# Notebook: a minibinder against the MEKHLA domain-containing protein

The target was a MEKHLA domain-containing protein from the PVC group of bacteria.

Target sequence: MSENYNSPELESHAELLQSSFRRLLGRDLVRSSPLSTATAIASSQVAILSHGTESDPQFNYANLAALQLFETTWSDLIGTPSRHSAEPVTEAERDALLKRVTLHGFIDDYQGVRISAKGQRFMLLNAIVWNLFDELGSYHGQAAALYEWRML

Starting minibinder: MSKFSEEEKEYFLKALEYFGVDDPEIVALSLEIAEEFFNKNPEYIKEDNIYGFAYMFKMVYKAYKNGKYKSPEEFAEGARKIIDHGDAF

This is the structural model for those sequences.
Amino acid sequence: MSENYNSPELESHAELLQSSFRRLLGRDLVRSSPLSTATAIASSQVAILSHGTESDPQFNYANLAALQLFETTWSDLIGTPSRHSAEPVTEAERDALLKRVTLHGFIDDYQGVRISAKGQRFMLLNAIVWNLFDELGSYHGQAAALYEWRML
Amino acid sequence: MSKFSEEEKEYFLKALEYFGVDDPEIVALSLEIAEEFFNKNPEYIKEDNIYGFAYMFKMVYKAYKNGKYKSPEEFAEGARKIIDHGDAF
């Protein structure tokens, strides 16, 4: 049911999310908190997700807000292809988004329609996508922070 | 339709230098990849995009120096994988 967001693996991943975001965006992913970075991200009202580097990228993180938004659980979401939560777009539209992330490391005006595990469609109104580079320069995939959405 | 010009290549090389990418083989491979990318995508040729692309190579070079890539060829493969990475959210 619930995941231990303070396991060593998820603490490390939360640091990756935060440090990559700060490096690229110049500000903190989540508001400062007396709690650990892992807990602050896990409990943030911003829906936060990431996927890995597979050729068909799979979700490898979702905070509590993201699990609620996508109407799913950690065990049901992690390891599934991220493309399953999006409405199809043309190859050209997908390619244009990828080029923007490649060229800048992030997109801060990302929009699109997503689909929850129960089929609820919602439009992302304020979302940021960024590349995950660790402190040693290794690439770990992409993350999204979803700030605002509208149910369709 | 424009191509990645000698002036634009020089801008990219200066950005790499600014970012501390100083290994000649890495610089040459980075330029080769940038030339391929911008020749295929000429509508994206402008200074802030060239600068941003060079920033990606800063990070991949850091990984190379830290041992993630064992050779310049692995560096180039790593960079191409990031460029070709699949689905956005």
């Amino acid at each position: 049911m619930s995941e231990n967001y303070n396991s060593p693996e998820l603490e490390s991943h939360a640091e990756l999310l935060q440090s990559s975001f700060r490096r690229l965006l110049g500000r903190d992913l989540v508001r400062s908190s007396p709690l650990s970075t892992a807990t602050a991200i896990a409990s943030s009202q911003v829906a936060i997700l990431s996927h890995g580097t597979e050729s068909d990228p799979q979700f490898n993180y979702a905070n509590l807000a993201a699990l609620q938004l996508f109407e799913t659980t950690w065990s049901d979401l992690i390891g599934t292809p991220s493309r399953h939560s999006a409405e199809p777009v043309t190859e050209a539209e997908r390619d244009a988004l990828l080029k923007r992330v490649t060229l800048h490391g992030f997109i801060d005006d990302y929009q699109g329609v997503r689909i929850s595990a129960k089929g609820q469609r919602f439009m992302l109104l304020n979302a940021i996508v960024w590349n995950l580079f660790d402190e040693l320069g290794s690439y770990h995939g992409q993350a999204a922070a979803l700030y605002e959405w509208r149910m369709l | 339709m424009s191509k990645f010009s000698e002036e634009e290549k020089e801008y990219f090389l200066k950005a790499l230098e600014y970012f501390g990418v100083d290994d000649p083989e890495i610089v040459a491979l980075s330029l080769e990849i940038a030339e391929e990318f911008f020749n295929k995508n000429p509508e994206y040729i402008k200074e802030d995009n060239i600068y941003g692309f060079a920033y990606m190579f800063k990070m991949v070079y850091k990984a190379y120096k830290n041992g993630k890539y064992k050779s310049p060829e692995e560096f180039a493969e790593g960079a191409r994988k990031i460029i070709d990475h699949g689905d956005a959210f």

Every structure and every change in binding below came out of a structure prediction model, which judged each variant by its modelled interface; nothing was measured in a laboratory.

## Step 1: Phe53Asp/His85Val

The starting design served as the template. If Phe53Asp/His85Val went ahead, the template was predicted to remain by far the better binder of the target, so it was kept. In the template, Phe53 on the binder's third helix lay against the target's Thr102 and Leu103. His85, on the fourth helix, touched His51, Thr53, Pro57, Tyr139 and Gln142 and hydrogen-bonded to the backbone of the target's Gly52. With both mutations, the model could not place the binder with confidence. A charged aspartate probably suited the contact with Leu103 poorly, though the pair did not show which mutation did the harm.

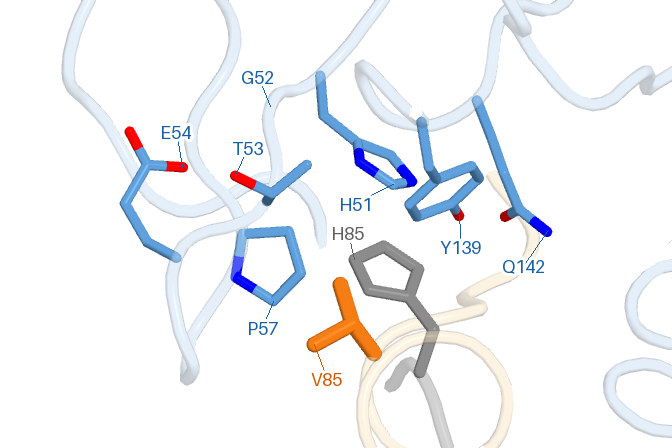
Close-up of His85Val, with the old side chain in gray, the new one in orange and the target's residues, including His51, Gly52, Pro57 and Tyr139, in blue. The close-ups each come from a single predicted structure, whose polar contacts are dashed; the text follows the consensus of the predictions, so the two can differ.

## Step 2: Phe53Tyr/Ile82Phe

Phe53Tyr/Ile82Phe seemed to diminish predicted affinity sharply, and the template stayed as it was. Phe53 had the contacts described above, while Ile82 on helix 4 sat against the target's Phe133 and Tyr139. The double variant had no dependable predicted position on the target, so no new contacts could be read. Phenylalanine is larger than isoleucine, and crowding at position 82 was one possible reason. The tyrosine at position 53 could equally have been responsible.

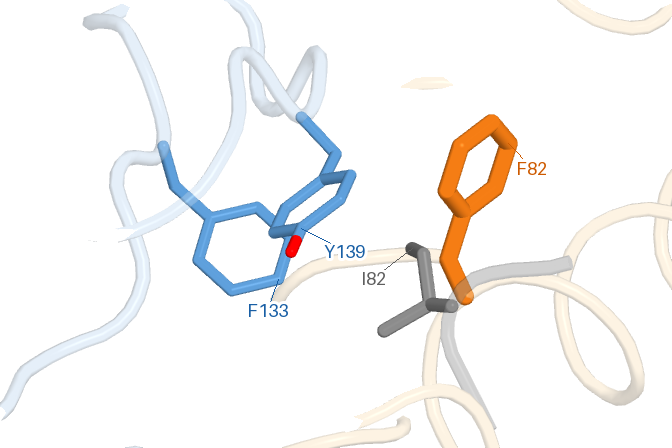
Close-up of Ile82Phe beside the target's Phe133 and Tyr139.

## Step 3: Phe89Gln

Phe89Gln / the target: strongly unfavorable, by prediction. The template kept Phe89. This residue, in the loop at the binder's C-terminal end, reached the target's Leu49, Ser50, His51, Phe59, Val129, Gln142, Ala143 and Ala144, and its backbone hydrogen-bonded to Tyr110 and Arg114. Gln89 kept only faint contact with His51 and Leu97. The likely reason was that a polar, non-aromatic side chain made a poor substitute for phenylalanine among so many nonpolar neighbors. As a lone mutation, it tied the loss directly to this position.

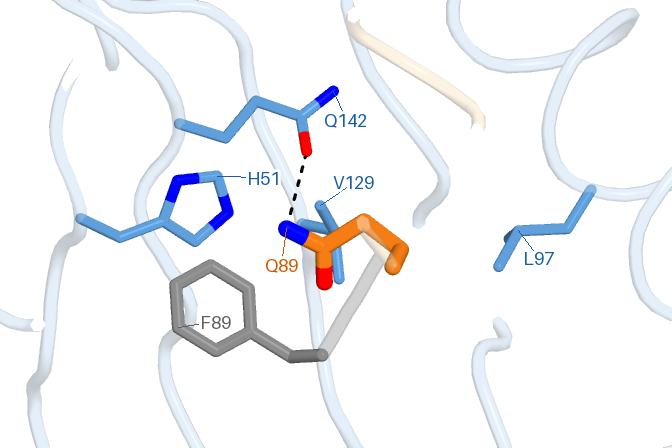
Close-up of Phe89Gln, with the old binder laid onto the new pose and the target's His51, Leu97, Val129 and Gln142 shown.

## Step 4: Gly52Asp

If Gly52Asp went ahead, the template was predicted to be matched as a binder of the target, with no clear difference either way. The mutation was not carried forward. Gly52, on helix 3, had made only a slight contact with the target's Leu103. Asp52 instead touched the target's His104 and hydrogen-bonded to it, and the backbone of the binder's Ala88 gained a hydrogen bond to the target's Ser82. These additions brought no predicted gain, and the contacts did not show what offset them.

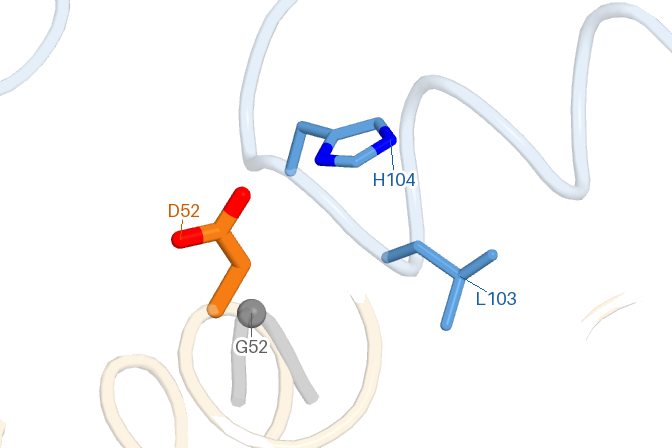
Close-up of Gly52Asp near the target's Leu103 and His104.

## Step 5: Tyr44Trp/Gly52Ile

Tyr44Trp/Gly52Ile seemed to diminish predicted affinity by a large margin, so Tyr44 and Gly52 both stayed in the template. Tyr44, in a loop, rested against the target's Lys99 and Leu103, and Gly52 grazed Leu103. The model found no trustworthy placement for the double variant. Isoleucine is bulkier than the aspartate that position 52 had accepted, so crowding there was possible. Tryptophan at position 44 was just as open to suspicion.

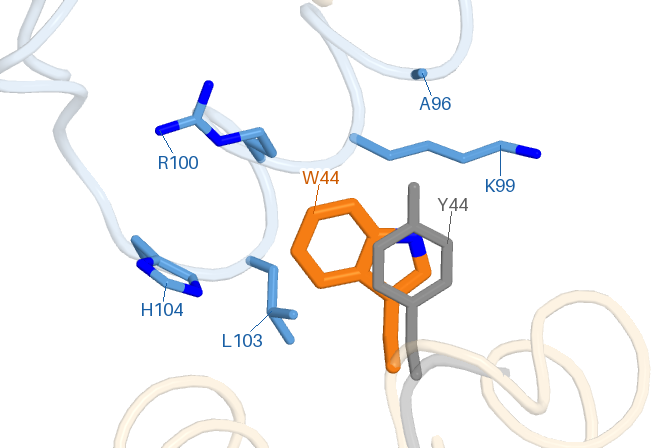
Close-up of Tyr44Trp near the target's Ala96, Lys99, Arg100, Leu103 and His104.

## Step 6: Asp48Ile

Asp48Ile / the target: strongly unfavorable, by prediction. The template kept Asp48. This residue, on helix 3, had only a light touch on the target's His104, yet replacing it alone left the model without a confident placement for the binder. The mutation exchanged a charged side chain for a nonpolar one, but so slight a contact did not explain so large a predicted loss. The cause was left open.

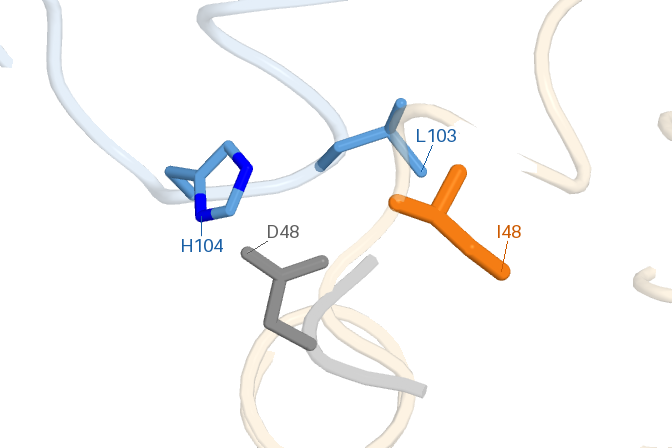
Close-up of Asp48Ile, with the variant laid onto the earlier design's pose near the target's Leu103 and His104.

## Step 7: Met59Thr/Ala63His

If Met59Thr/Ala63His went ahead, the template was predicted to remain much the better binder of the target, and neither mutation was kept. Both positions were on helix 3. Met59 lay against the target's Phe133, while Ala63 touched Gly137 and shared a backbone-to-backbone hydrogen bond with Leu136. The variant's predicted position was too uncertain to interpret. Histidine is much larger than alanine and may not have fitted at position 63, but the loss of methionine could also have mattered.

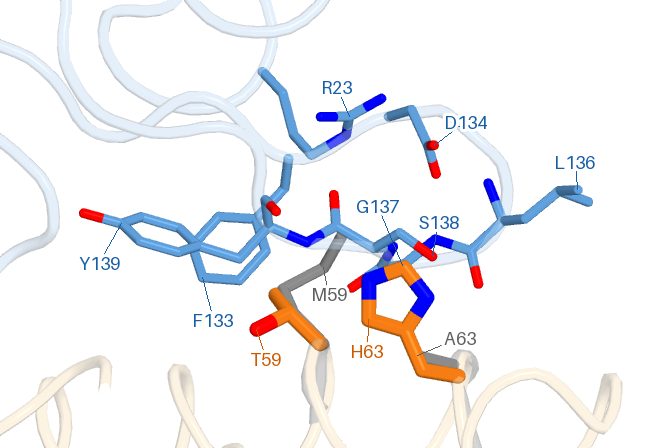
Close-up of Ala63His and Met59Thr, with the variant laid onto the earlier design's pose near target residues including Phe133, Leu136 and Gly137.

## Step 8: Lys62Leu

Lys62Leu seemed to enhance predicted affinity, and the variant became the new template. Lys62, on helix 3, had touched the target's Leu136 and Gly137, and its side chain had hydrogen-bonded to the backbone of Glu135. Leu62 gave up that bond but kept both other contacts. Elsewhere, the binder's Asp87 gained a hydrogen bond to the target's Ser82. A nonpolar side chain probably suited the neighboring Leu136 better than a charged one did. Because the mutation stood alone, the predicted gain belonged to it.

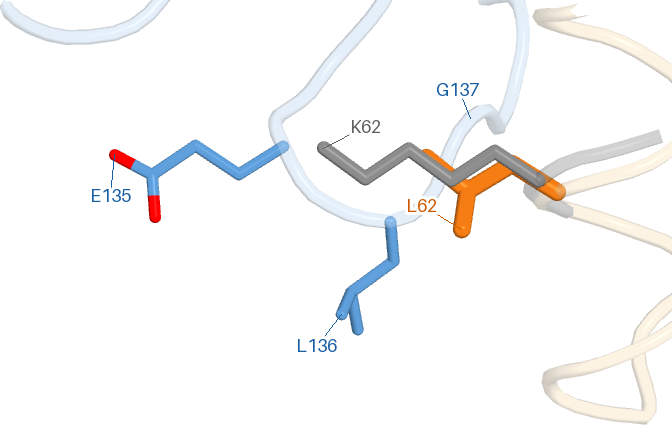
Close-up of Lys62Leu near the target's Glu135, Leu136 and Gly137.

## Step 9: Phe89Asp

Phe89Asp / the target: strongly unfavorable, by prediction. The template, now carrying Leu62, kept Phe89. The phenylalanine's broad contact with the target was reduced to weak touches on His51, Ser82, Arg114 and Val129. Hydrogen bonds from the binder's Gly86 backbone to the target's Arg94 and from Asp87 to Ser82 were lost as well. A small, charged side chain probably could not replace a large aromatic one here, which agreed with the result for glutamine.

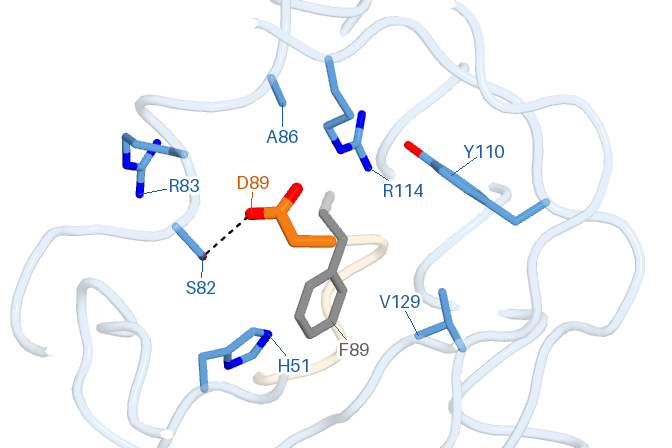
Close-up of Phe89Asp near target residues including His51, Ser82, Arg114 and Val129.

## Step 10: Asn41His/Ile83Ala

If Asn41His/Ile83Ala went ahead, the template was predicted to remain far ahead as a binder of the target, and it was left unchanged. Asn41, in a loop, had touched the target's Lys99 and hydrogen-bonded to it; His41 kept the touch without the bond. On helix 4, Ile83 had rested against the target's Thr102, with a backbone hydrogen bond to the same residue. Ala83 lost that bond and hardly reached Thr102, probably because alanine is smaller. The two effects could not be separated.

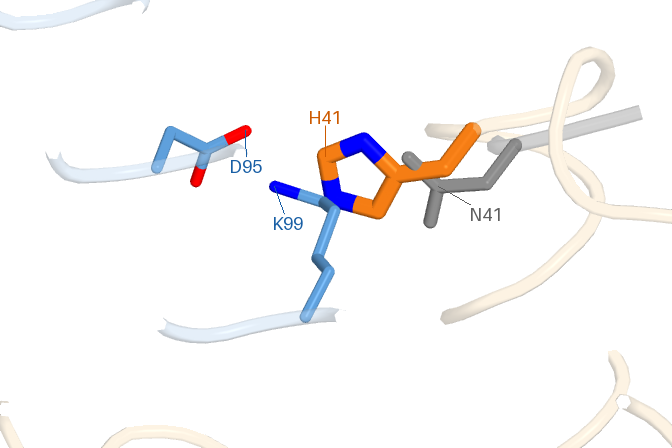
Close-up of Asn41His near the target's Asp95 and Lys99.

## Step 11: Leu62Val/Asn66Val

Leu62Val/Asn66Val seemed to diminish predicted affinity heavily, so the template retained Leu62 and Asn66. Val62 still touched the target's Leu136 and Gly137. Val66, also on helix 3, still touched Leu136 but lost the hydrogen bond that asparagine's side chain had made to that residue's backbone. Valine cannot make such a bond through its side chain, which may have been part of the cost. A new salt bridge between the binder's Asp87 and the target's Arg94 did not rescue the prediction.

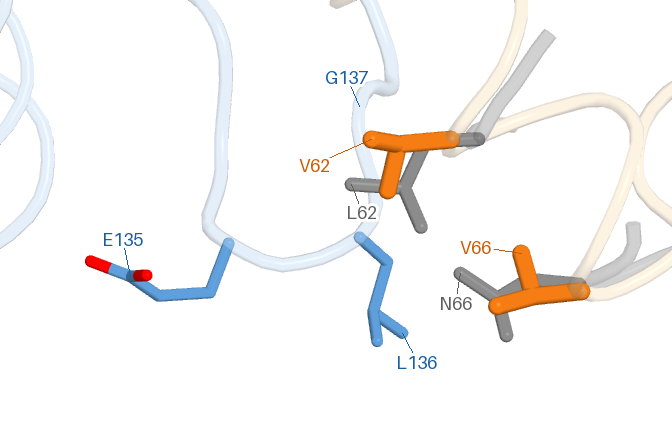
Close-up of Leu62Val and Asn66Val near the target's Glu135, Leu136 and Gly137.

## Step 12: Ala63Pro/Ile83Glu

Ala63Pro/Ile83Glu / the target: strongly unfavorable, by prediction. Neither mutation entered the template. Pro63 kept contact with the target's Gly137 but lost the backbone hydrogen bond to Leu136. Glu83 still touched Thr102 without the earlier backbone bond. Nearby, the binder's Leu62 lost its contact with Leu136, and Asn66 lost its bond to that residue's backbone. Proline fits poorly within a helix, which may have caused the disruption around Leu136, but the glutamate could have contributed.

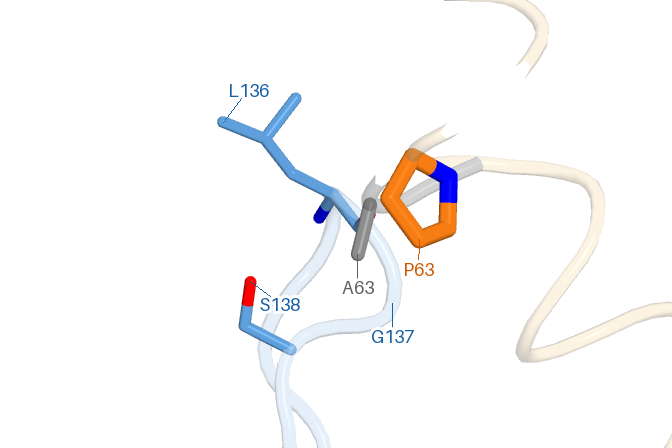
Close-up of Ala63Pro near the target's Leu136, Gly137 and Ser138.

## Step 13: Tyr44His/Asn66Phe

If Tyr44His/Asn66Phe went ahead, the template was predicted to remain the better binder of the target, by a plain rather than a large margin. It was kept. His44 preserved the contacts with the target's Lys99 and Leu103. Phe66 still touched Leu136, but asparagine's hydrogen bond to that residue's backbone was gone. The binder's His85 gained a hydrogen bond to the target's Tyr139, while Asp87 lost its bond to Ser82. The missing bond at position 66 was a plausible cost, as it had been with valine.

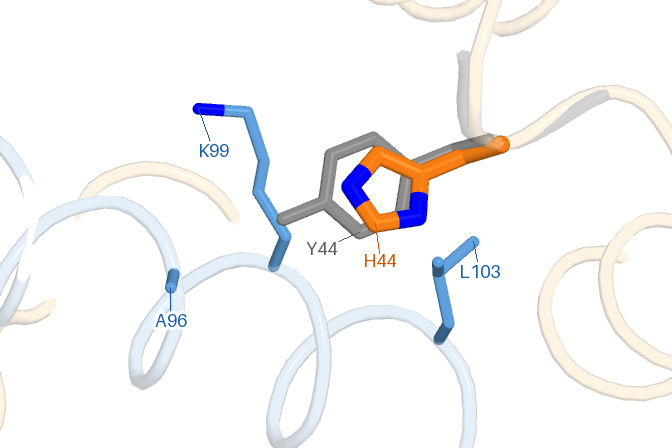
Close-up of Tyr44His near the target's Ala96, Lys99 and Leu103.

## Step 14: Phe37Asp/Phe53Tyr

Phe37Asp/Phe53Tyr seemed to diminish predicted affinity greatly, and both phenylalanines stayed in the template. Phe37, on helix 2, had lain against the target's Lys99 and Leu103. Asp37 formed a salt bridge with Lys99 but no longer touched Leu103. Tyr53 kept Leu103, including a backbone hydrogen bond, but lost Thr102. The new charge pairing probably did not make up for the lost nonpolar contact, although the tyrosine's share remained unknown.

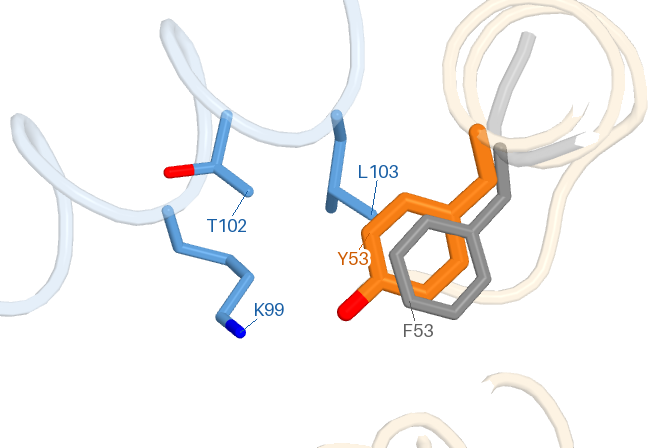
Close-up of Phe53Tyr near the target's Lys99, Thr102 and Leu103.

## Step 15: Leu62Ile/Lys68Arg

Leu62Ile/Lys68Arg / the target: strongly unfavorable, by prediction. The template kept Leu62 and Lys68. Ile62 touched the target's Leu136 and Gly137 just as leucine had. Lys68, in the loop after helix 3, had rested against the target's Ser138, whereas Arg68 only grazed it. Since arginine retained the positive charge, charge did not account for the change. The modest difference in contacts did not explain the size of the predicted loss.

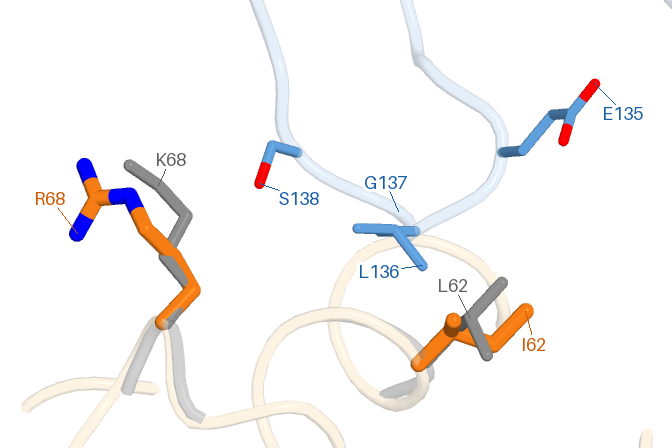
Close-up of Leu62Ile and Lys68Arg near the target's Glu135, Leu136, Gly137 and Ser138.

## Step 16: Phe37Tyr/Met56Phe

If Phe37Tyr/Met56Phe went ahead, the template was predicted to be outperformed as a binder of the target. Both mutations were carried into the new template. Tyr37 kept the target's Lys99 and Leu103 and added Thr102. On helix 3, Met56 had only skimmed Thr102 and Phe133, while Phe56 settled firmly against Phe133. Some hydrogen bonds near the binder's C-terminus were lost, including those from His85 to Gly52 and from Asp87 to Ser82. The added aromatic contact probably helped, but the gain belonged to the pair.

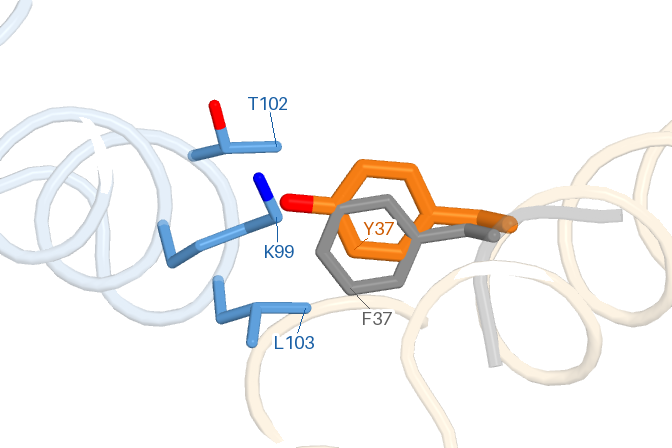
Close-up of Phe37Tyr near the target's Lys99, Thr102 and Leu103.

## Step 17: Asn39Asp/Asp87Ser

Asn39Asp/Asp87Ser seemed to enhance predicted affinity, and both mutations were carried forward. Position 39, on helix 2, had no steady contact with the target before or after. In the C-terminal loop, Asp87 had touched the target's His51 and Pro57, with a backbone hydrogen bond to Arg94. Ser87 kept that bond and gained another to His51, and the binder's His85 regained its bond to the backbone of Gly52. Small, polar serine seemed to suit this spot, though the contribution of Asp39 could not be excluded.

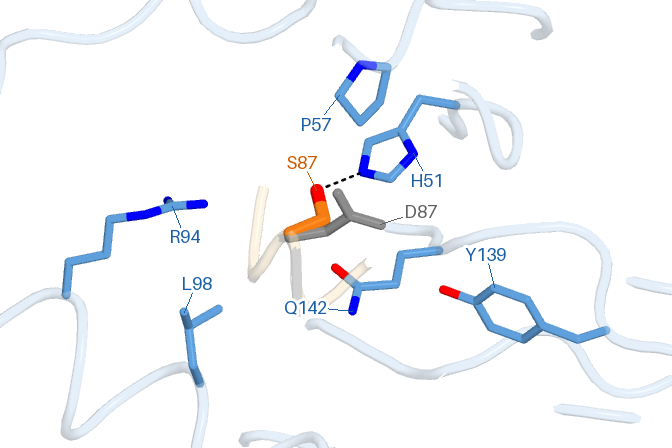
Close-up of Asp87Ser near target residues including His51, Pro57, Arg94 and Tyr139.

## The final design

The last template was the best design overall. It carried Phe37Tyr, Asn39Asp, Met56Phe, Lys62Leu and Asp87Ser, and was predicted to bind far better than the starting design.

Final minibinder: MSKFSEEEKEYFLKALEYFGVDDPEIVALSLEIAEEYFDKNPEYIKEDNIYGFAYFFKMVYLAYKNGKYKSPEEFAEGARKIIDHGSAF

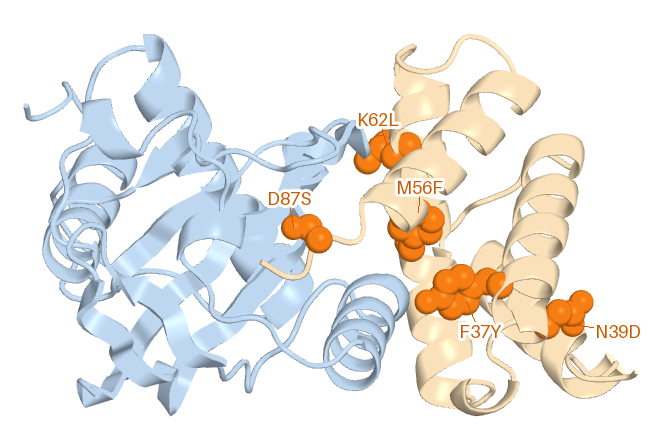
The whole final complex, with the target in pale blue, the binder in pale orange and the side chains that differ from the start as orange spheres.

## What this target wants from a binder

The predictions favored a large aromatic side chain at the binder's C-terminal end above all. Phe89 filled a mostly nonpolar site, and both glutamine and aspartate failed there as single mutations. Leucine at position 62 was also favored over lysine on its own evidence; valine and isoleucine appeared only in losing pairs, so their own effects stayed uncertain.

Along the target's Lys99–Leu103 stretch, the predictions favored aromatic residues at positions 37, 44 and 53. Tyrosine at 37 and phenylalanine at 56, facing Phe133, gained together. Near Leu136, they favored a small residue at 63 and asparagine at 66, whose side chain bonded to the target's backbone. Serine at 87 looked suitable beside His51, with the doubt that it arrived with Asp39.

The predictions advised against polar or charged replacements for Phe89, and against isoleucine at 48, for reasons the contacts did not reveal. They also gave cause for caution about proline or histidine at 63 and about shrinking or charging Ile83, though those changes were never tested alone. Extra bonds were no guarantee: aspartate at 52 gained one to His104 and was predicted merely to hold level.